The target is a C2 domain-containing protein from Brassiceae.

Target sequence (possibly a single domain): MDAEGKAEGKRVQEAASTELVVDIYQGFTIDERDLTQPSKDPGYYRVLVWIDGKDVHGTKVVKSFVGFHQFNERLVIDLHSFDYKYIYIELQRGACFKDPGTSNGTVVMGRAKIRLPPWNSCNKFAFKANLIGLNSDPCVVAKGYLNVSMYLHRYRA

Starting nanobody, numbered sequentially along the chain: EVQLLESGGGEVQPGGSLRLSCAASGFTVSDYMMSWYRQAPGKQREWVSVIPPDGNTFYAESVKGRFTISRDNAKNTLYLQMSSLRAEDTAVYYCAKLDVDLSRKKNSLKIYWGQGTLVTVKP

Predicted starting complex, target first:
Amino acid sequence: MDAEGKAEGKRVQEAASTELVVDIYQGFTIDERDLTQPSKDPGYYRVLVWIDGKDVHGTKVVKSFVGFHQFNERLVIDLHSFDYKYIYIELQRGACFKDPGTSNGTVVMGRAKIRLPPWNSCNKFAFKANLIGLNSDPCVVAKGYLNVSMYLHRYRA
Amino acid sequence: EVQLLESGGGEVQPGGSLRLSCAASGFTVSDYMMSWYRQAPGKQREWVSVIPPDGNTFYAESVKGRFTISRDNAKNTLYLQMSSLRAEDTAVYYCAKLDVDLSRKKNSLKIYWGQGTLVTVKP
């Protein structure tokens, strides 16, 4: 209990206020429907991002042709601990575009598991997140990728 | 003007290999999604392979492990290396530029096709 008193004096607790800033740029997915019959009909997609499963962040829904996605959206995730090691990214295709958060008609296109930046880093990390299918088959099926960057932003309240 | 000129088709025995080329002009190949399609006699055109601008490659299940898409940016040319060819690979092969226009008011797809090159795998 006494540890709370010394943590409040503009010291460890306030310096530990950290956000993960994640930018989701472009992506590509293999969507056999769009590629096998190249048409003018778009698909509708969003990206979900989380660390612990109860705090899920999502992009807006984008309209994409031939599986080429332009999200270009920033997500900001509060980090309540530095025990986290990974961020999880999921790309979804939705049947409904007004409320894409519903489970009806939503298909998971693929997921990525990405190591977080080192806690002491101020650097921006840019990379290609490979999306892996969610089939029960243990053979990994590449479903596409997302171009992503992320960094830790420290701030004081 | 966008032009796509395929070459390299011909007759081969089963198990043989061919390399198709698609010389492009009027645009830079590496800036766009480039693709190969094929059309067998009496069938609809089907997708074979795609290479997006970042150079990742993807394949239809029927050709995975046998075909390789690539490009040579210095020659502005797209390739399809085909190996372990089978009778069912007999088709006219088409090079395609998949031009996605994401401008605010157009947000559309335009597909440019080559003239095609015939590949015949003898029975």

All structures and binding effects described here are computed predictions, and none has been measured.

Problem: How does the starting nanobody respond to D54S in CDR2 together with L109Y in CDR3?

Solution: The variant is predicted to bind worse. Originally, binder D54 hydrogen-bonds to target Y145 and rests against it, while binder L109 lies against target F65 and V66. Serine shortens the first side chain, and tyrosine adds bulk and a hydroxyl to the second. Either could be costly, but the variant cannot be placed reliably enough to show new contacts. The starting design remains the baseline.

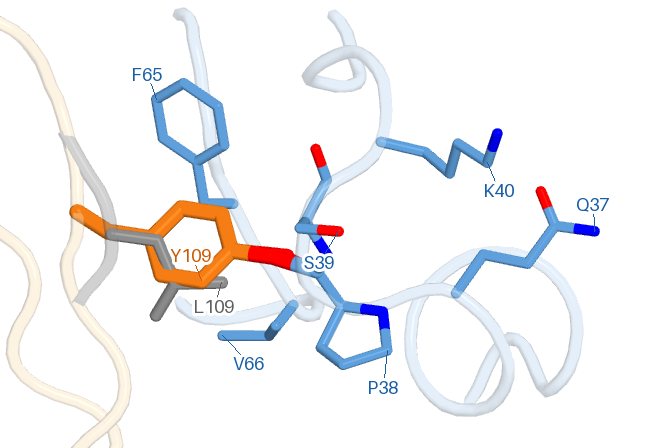
Binder L109Y is shown near target P38, F65 and V66, with the old side chain in gray, the new one in orange and target residues in blue. Each close-up shows one of several predicted models, with close polar atoms joined by dashes; a bond that most other predictions lack is treated as absent in the text.

Problem: What does the CDR3 substitution L109Q do on its own?

Solution: It is predicted to bind far worse, and the baseline stands. Leucine offers a nonpolar surface to target F65 and V66, whereas glutamine ends in a polar amide. No dependable complex emerges, but a plausible reason is that these hydrophobic side chains cannot satisfy the amide's hydrogen bonds.

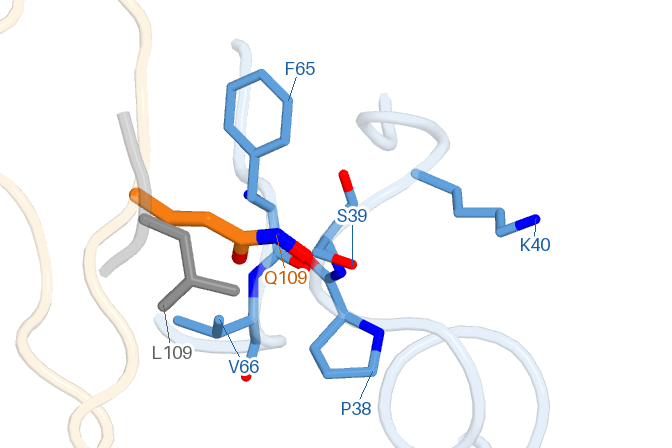
Binder L109Q appears with target P38, S39, K40, F65 and V66.

Problem: What happens with S108P in CDR3?

Solution: Predicted binding is about the same, so serine stays. Binder S108 only grazes target F65. Proline sits more fully against that ring, and binder L98 gains contact with target V66, yet the added packing brings no clear advantage.

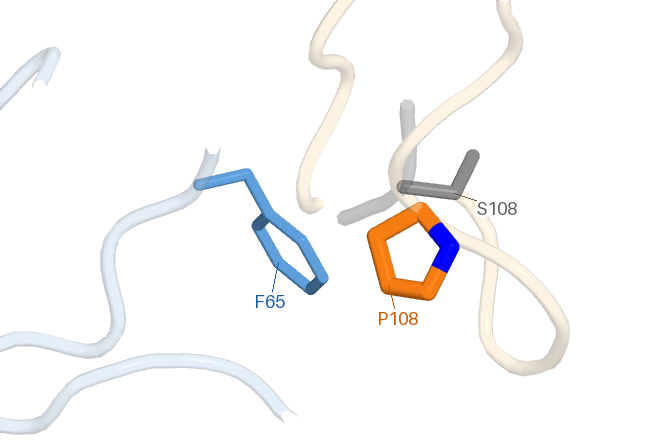
Binder S108P is drawn beside target F65.

Problem: How does a variant with N56S in CDR2 and I111F in CDR3 fare?

Solution: This pair is predicted to bind far worse, and neither substitution is kept. In the baseline, binder N56 hydrogen-bonds to target K128 and touches target Y145, while binder I111 meets target P38. Serine may be too short for the hydrogen bond, or phenylalanine too bulky beside the proline. The variant's placement is uncertain, and the two effects cannot be separated.

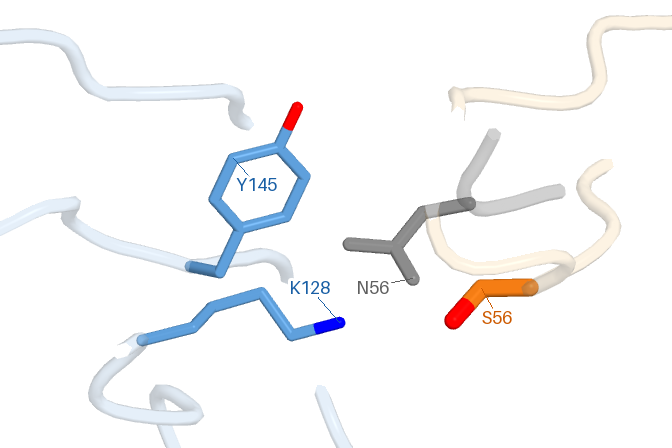
Binder N56S is shown with target K128 and Y145.

Problem: What is the effect of L109W in CDR3?

Solution: The tryptophan variant is predicted to bind far worse and is set aside. Leucine's fit against target F65 and V66 gives way to a complex too uncertain to interpret. Tryptophan is largely hydrophobic but much bigger and flatter, which suggests that size and shape matter here as well as polarity.

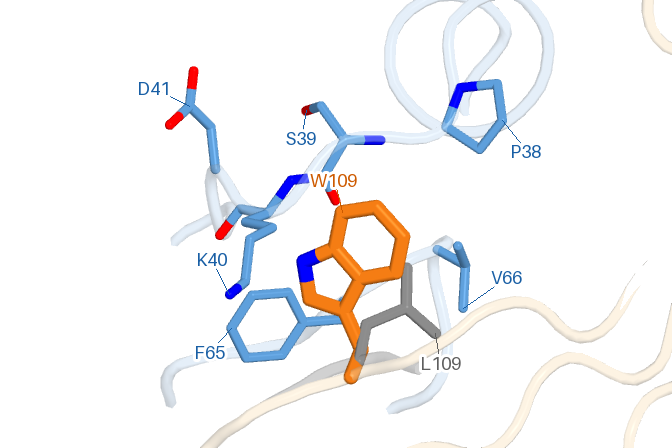
Binder L109W, laid onto the earlier design's pose, is shown among target residues including P38, F65 and V66.

Problem: How does R104P in CDR3 compare with the baseline?

Solution: It is predicted to bind better and becomes the new baseline. Neither arginine nor proline makes a lasting contact with the target, so direct contacts do not explain the gain. Proline restricts the backbone and might hold the loop in a shape that suits the interface.

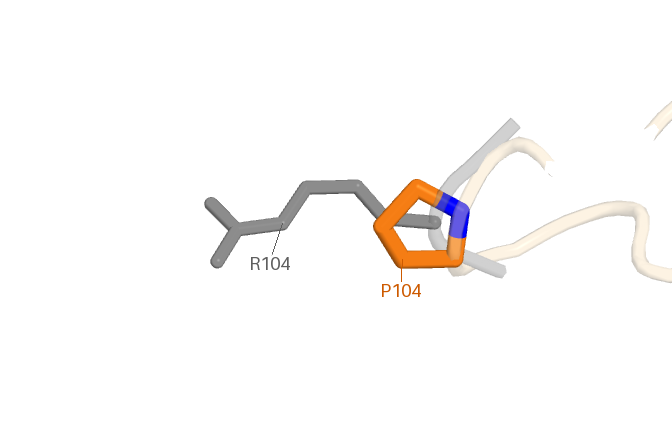
Binder R104P is shown with the old binder laid onto the new pose and no target residue close enough to draw.

Problem: With P104 now in the binder's CDR3, what does L109Q do?

Solution: Once again the variant is predicted to bind far worse, so leucine stays. Binder L109 now rests against target P38 and F65, both nonpolar, and the glutamine variant finds no reliable binding position. The apparent need for a hydrophobic side chain survives the change elsewhere in the loop.

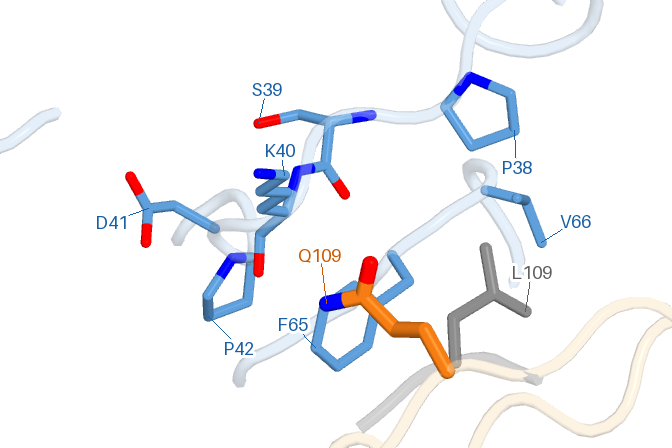
Binder L109Q, overlaid on the earlier design's pose, appears with target residues including P38, P42, F65 and V66.

Problem: What follows from N107G in CDR3?

Solution: Predicted binding is worse, and asparagine is retained. Binder N107 lightly brushes target P42, K63 and F65, and glycine keeps only the faint contacts with K63 and F65. So small a difference explains little. Glycine may also loosen the loop, making it more costly to order against the target.

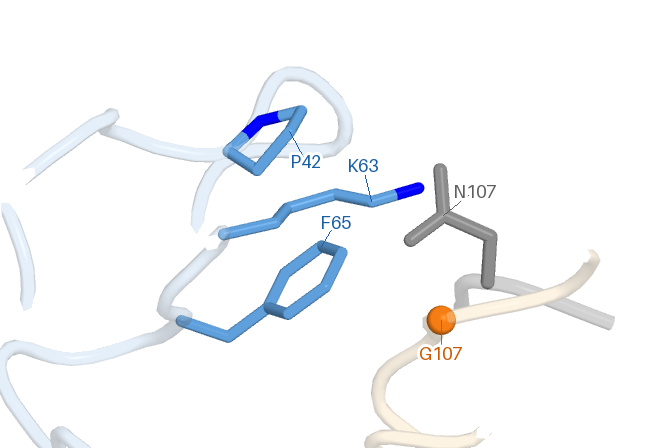
Binder N107G is drawn with target P42, K63 and F65.

Problem: How does the nanobody respond to L109K in CDR3?

Solution: With lysine it is predicted to bind far worse, leaving the baseline unchanged. Leucine's partners are target P38 and F65, while lysine's cannot be assigned with confidence. Its charged tip is probably costly to strip of water beside those nonpolar rings.

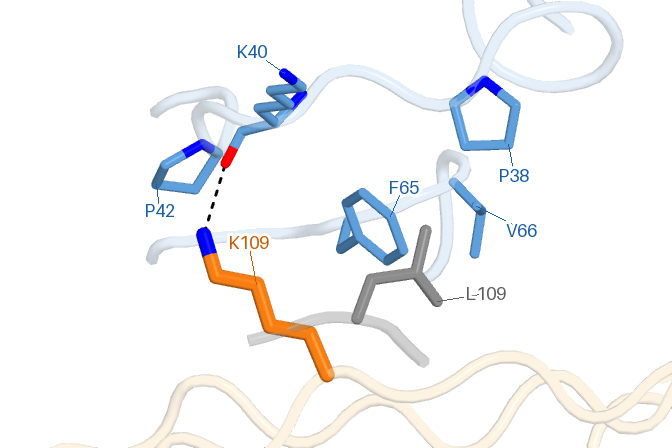
Binder L109K is shown near target P38, K40, P42, F65 and V66.

Problem: What does F58N in CDR2 do?

Solution: This variant is predicted to bind far worse and is dropped. The ring of binder F58 spans target F28, I30 and Y145, a patch of aromatic and aliphatic side chains. The asparagine variant yields no trustworthy complex, but a small polar amide is unlikely to cover that surface as phenylalanine does.

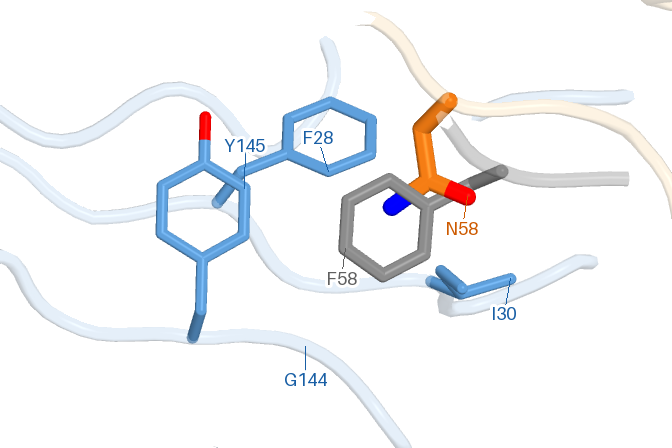
Binder F58N appears with target F28, I30, G144 and Y145.

Problem: What happens with L98F, near the start of CDR3?

Solution: The variant is predicted to bind better, and F98 joins P104 in the baseline. Leucine only skims target V66, whereas phenylalanine settles against both V66 and target P38. The larger ring seems to fill hydrophobic space that leucine leaves open.

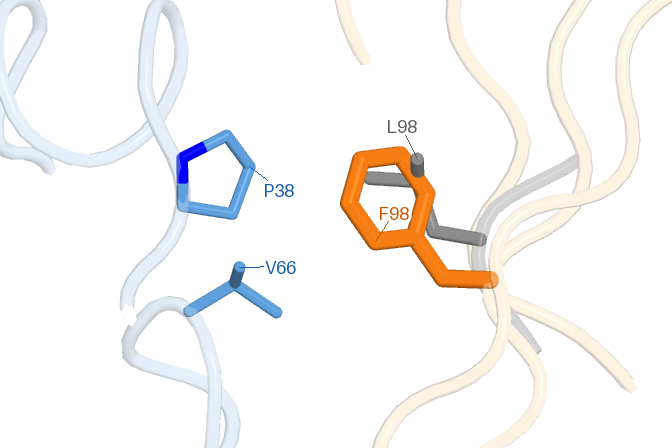
Binder L98F is shown beside target P38 and V66.

Problem: How does V29L in CDR1 fare when combined with the CDR3 reversal F98L?

Solution: Together they are predicted to bind worse, so the baseline holds. Binder position 29 has no stable target contact with either side chain. Restoring leucine at 98 removes the packing against target P38 and V66. Target K63 also loses its contact with binder L102 and its hydrogen bond with binder N107, although binder M33 gains contact with target F68. Given the result for L98F alone, the reversal is the likely cause, but V29L may contribute.

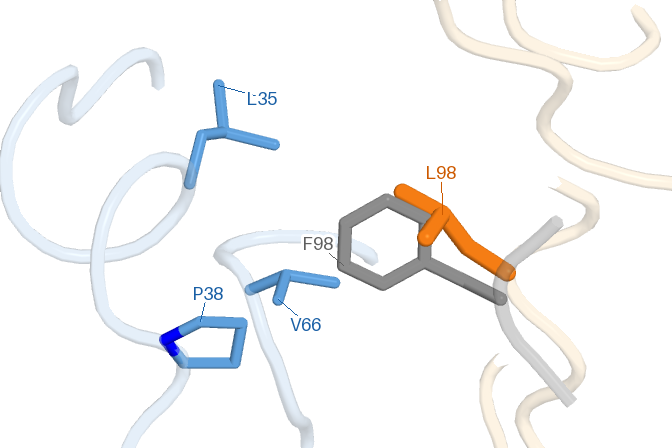
Binder F98L is drawn with target L35, P38 and V66.

Problem: What is the effect of P52L in CDR2?

Solution: Leucine here is predicted to bind better and is carried into the baseline. Both the old and new side chains lie against target F28 and F68, so the gain involves no new partner. Leucine may fit the two rings more closely, or removing proline may let the loop adjust. The contacts do not settle the matter.

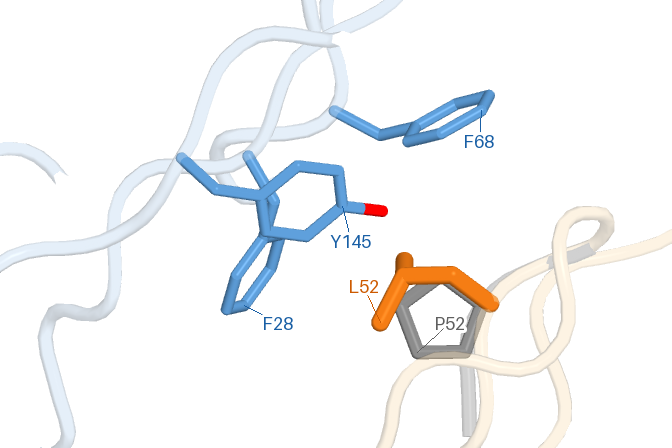
Binder P52L is shown with target F28, F68 and Y145.

Problem: How does L109V in CDR3 compare with this baseline?

Solution: It is predicted to bind far worse and is not adopted. Valine, like leucine, touches target F65, but contacts shift elsewhere. Binder V50, L52 and F98 gain contacts with target F28, Y145 and P38, respectively, while binder P53 loses target F68 and binder L102 loses target K63. These exchanges do not readily explain so large a drop. Valine is shorter and branches closer to the backbone, so reaching F65 may require a less favorable overall fit.

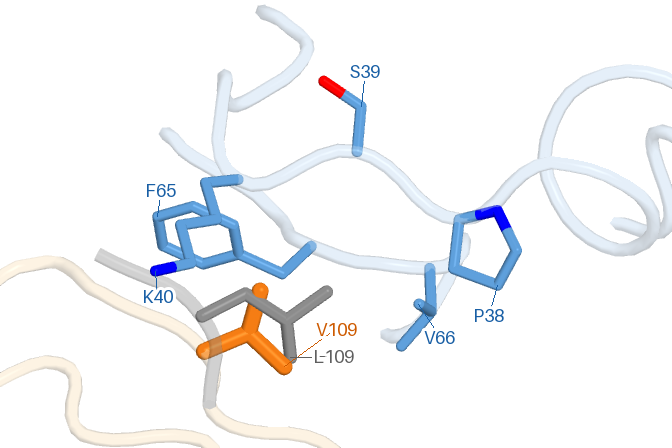
Binder L109V appears near target P38, S39, K40, F65 and V66.

Problem: What follows from N56D in CDR2?

Solution: The aspartate variant is predicted to bind worse, so asparagine stays. Binder N56 hydrogen-bonds to target K128 and leans on target Y145. Aspartate touches both and forms a salt bridge with K128, while binder W47 loses contact with target I30. The new charge pair may not repay the cost of partly burying a carboxylate, especially with the binder's own D54 nearby.

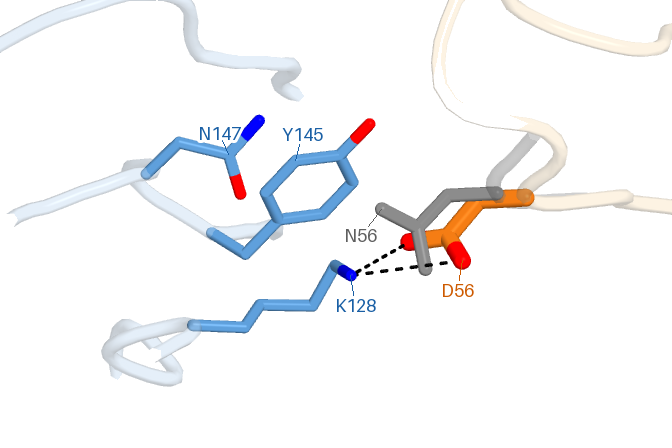
Binder N56D is drawn with target K128, Y145 and N147.

Problem: What do V100I and S108R, both in CDR3, do together?

Solution: The pair is predicted to bind better, and both enter the baseline. Binder V100 contacts target F65, and isoleucine keeps that contact while also reaching target F68. At binder position 108, arginine only grazes F65, as serine does. The added hydrophobic contact is a plausible explanation, but neither substitution is tested alone, so the gain belongs to the pair.

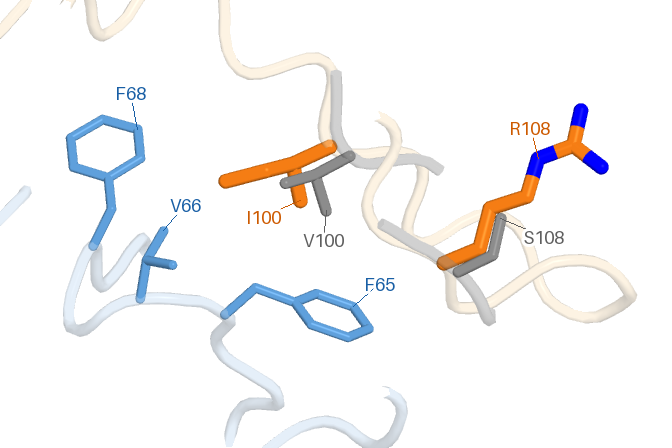
Binder V100I and S108R are shown with target F65, V66 and F68.

The best design overall carries P52L, L98F, V100I, R104P and S108R. It is predicted to bind far better than the starting nanobody, and its interface is modelled with confidence.

Final sequence: EVQLLESGGGEVQPGGSLRLSCAASGFTVSDYMMSWYRQAPGKQREWVSVILPDGNTFYAESVKGRFTISRDNAKNTLYLQMSSLRAEDTAVYYCAKFDIDLSPKKNRLKIYWGQGTLVTVKP

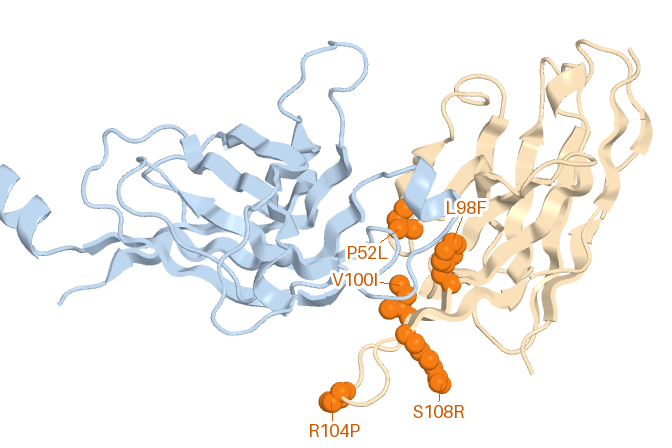
The whole final complex is shown with the target in pale blue, the binder in pale orange and the side chains that differ from the start as orange spheres.

The predictions favor a binder that covers this target's nonpolar surface with closely fitted hydrophobic side chains. In CDR2, that means an aromatic ring at 58 against target F28, I30 and Y145, and leucine at 52 against target F28 and F68. In CDR3, they favor phenylalanine at 98 against target V66 and leucine at 109 against target P38 and F65. Isoleucine at 100, spanning target F65 and F68, is favored in combination with arginine at 108. Proline at 104 helps without any steady target contact.

Polar contacts accompany this packing. At binder position 56, the predictions prefer a neutral asparagine hydrogen-bonded to target K128 over a charged aspartate. The final model also has binder D54 hydrogen-bonded to target Y145 and N147. The binder's framework residues Y37, Q44 and W47 engage target L35, T36 and Q37 between them, though no variant tests these positions.

Above all, the predictions argue against replacing binder L109, where polar, charged, larger and smaller side chains all fare far worse. They also disfavor a small polar residue at 58, glycine at 107, and the pairs D54S with L109Y and N56S with I111F. An extra contact or salt bridge does not by itself improve predicted binding, so each should be judged alongside what changes across the rest of the interface.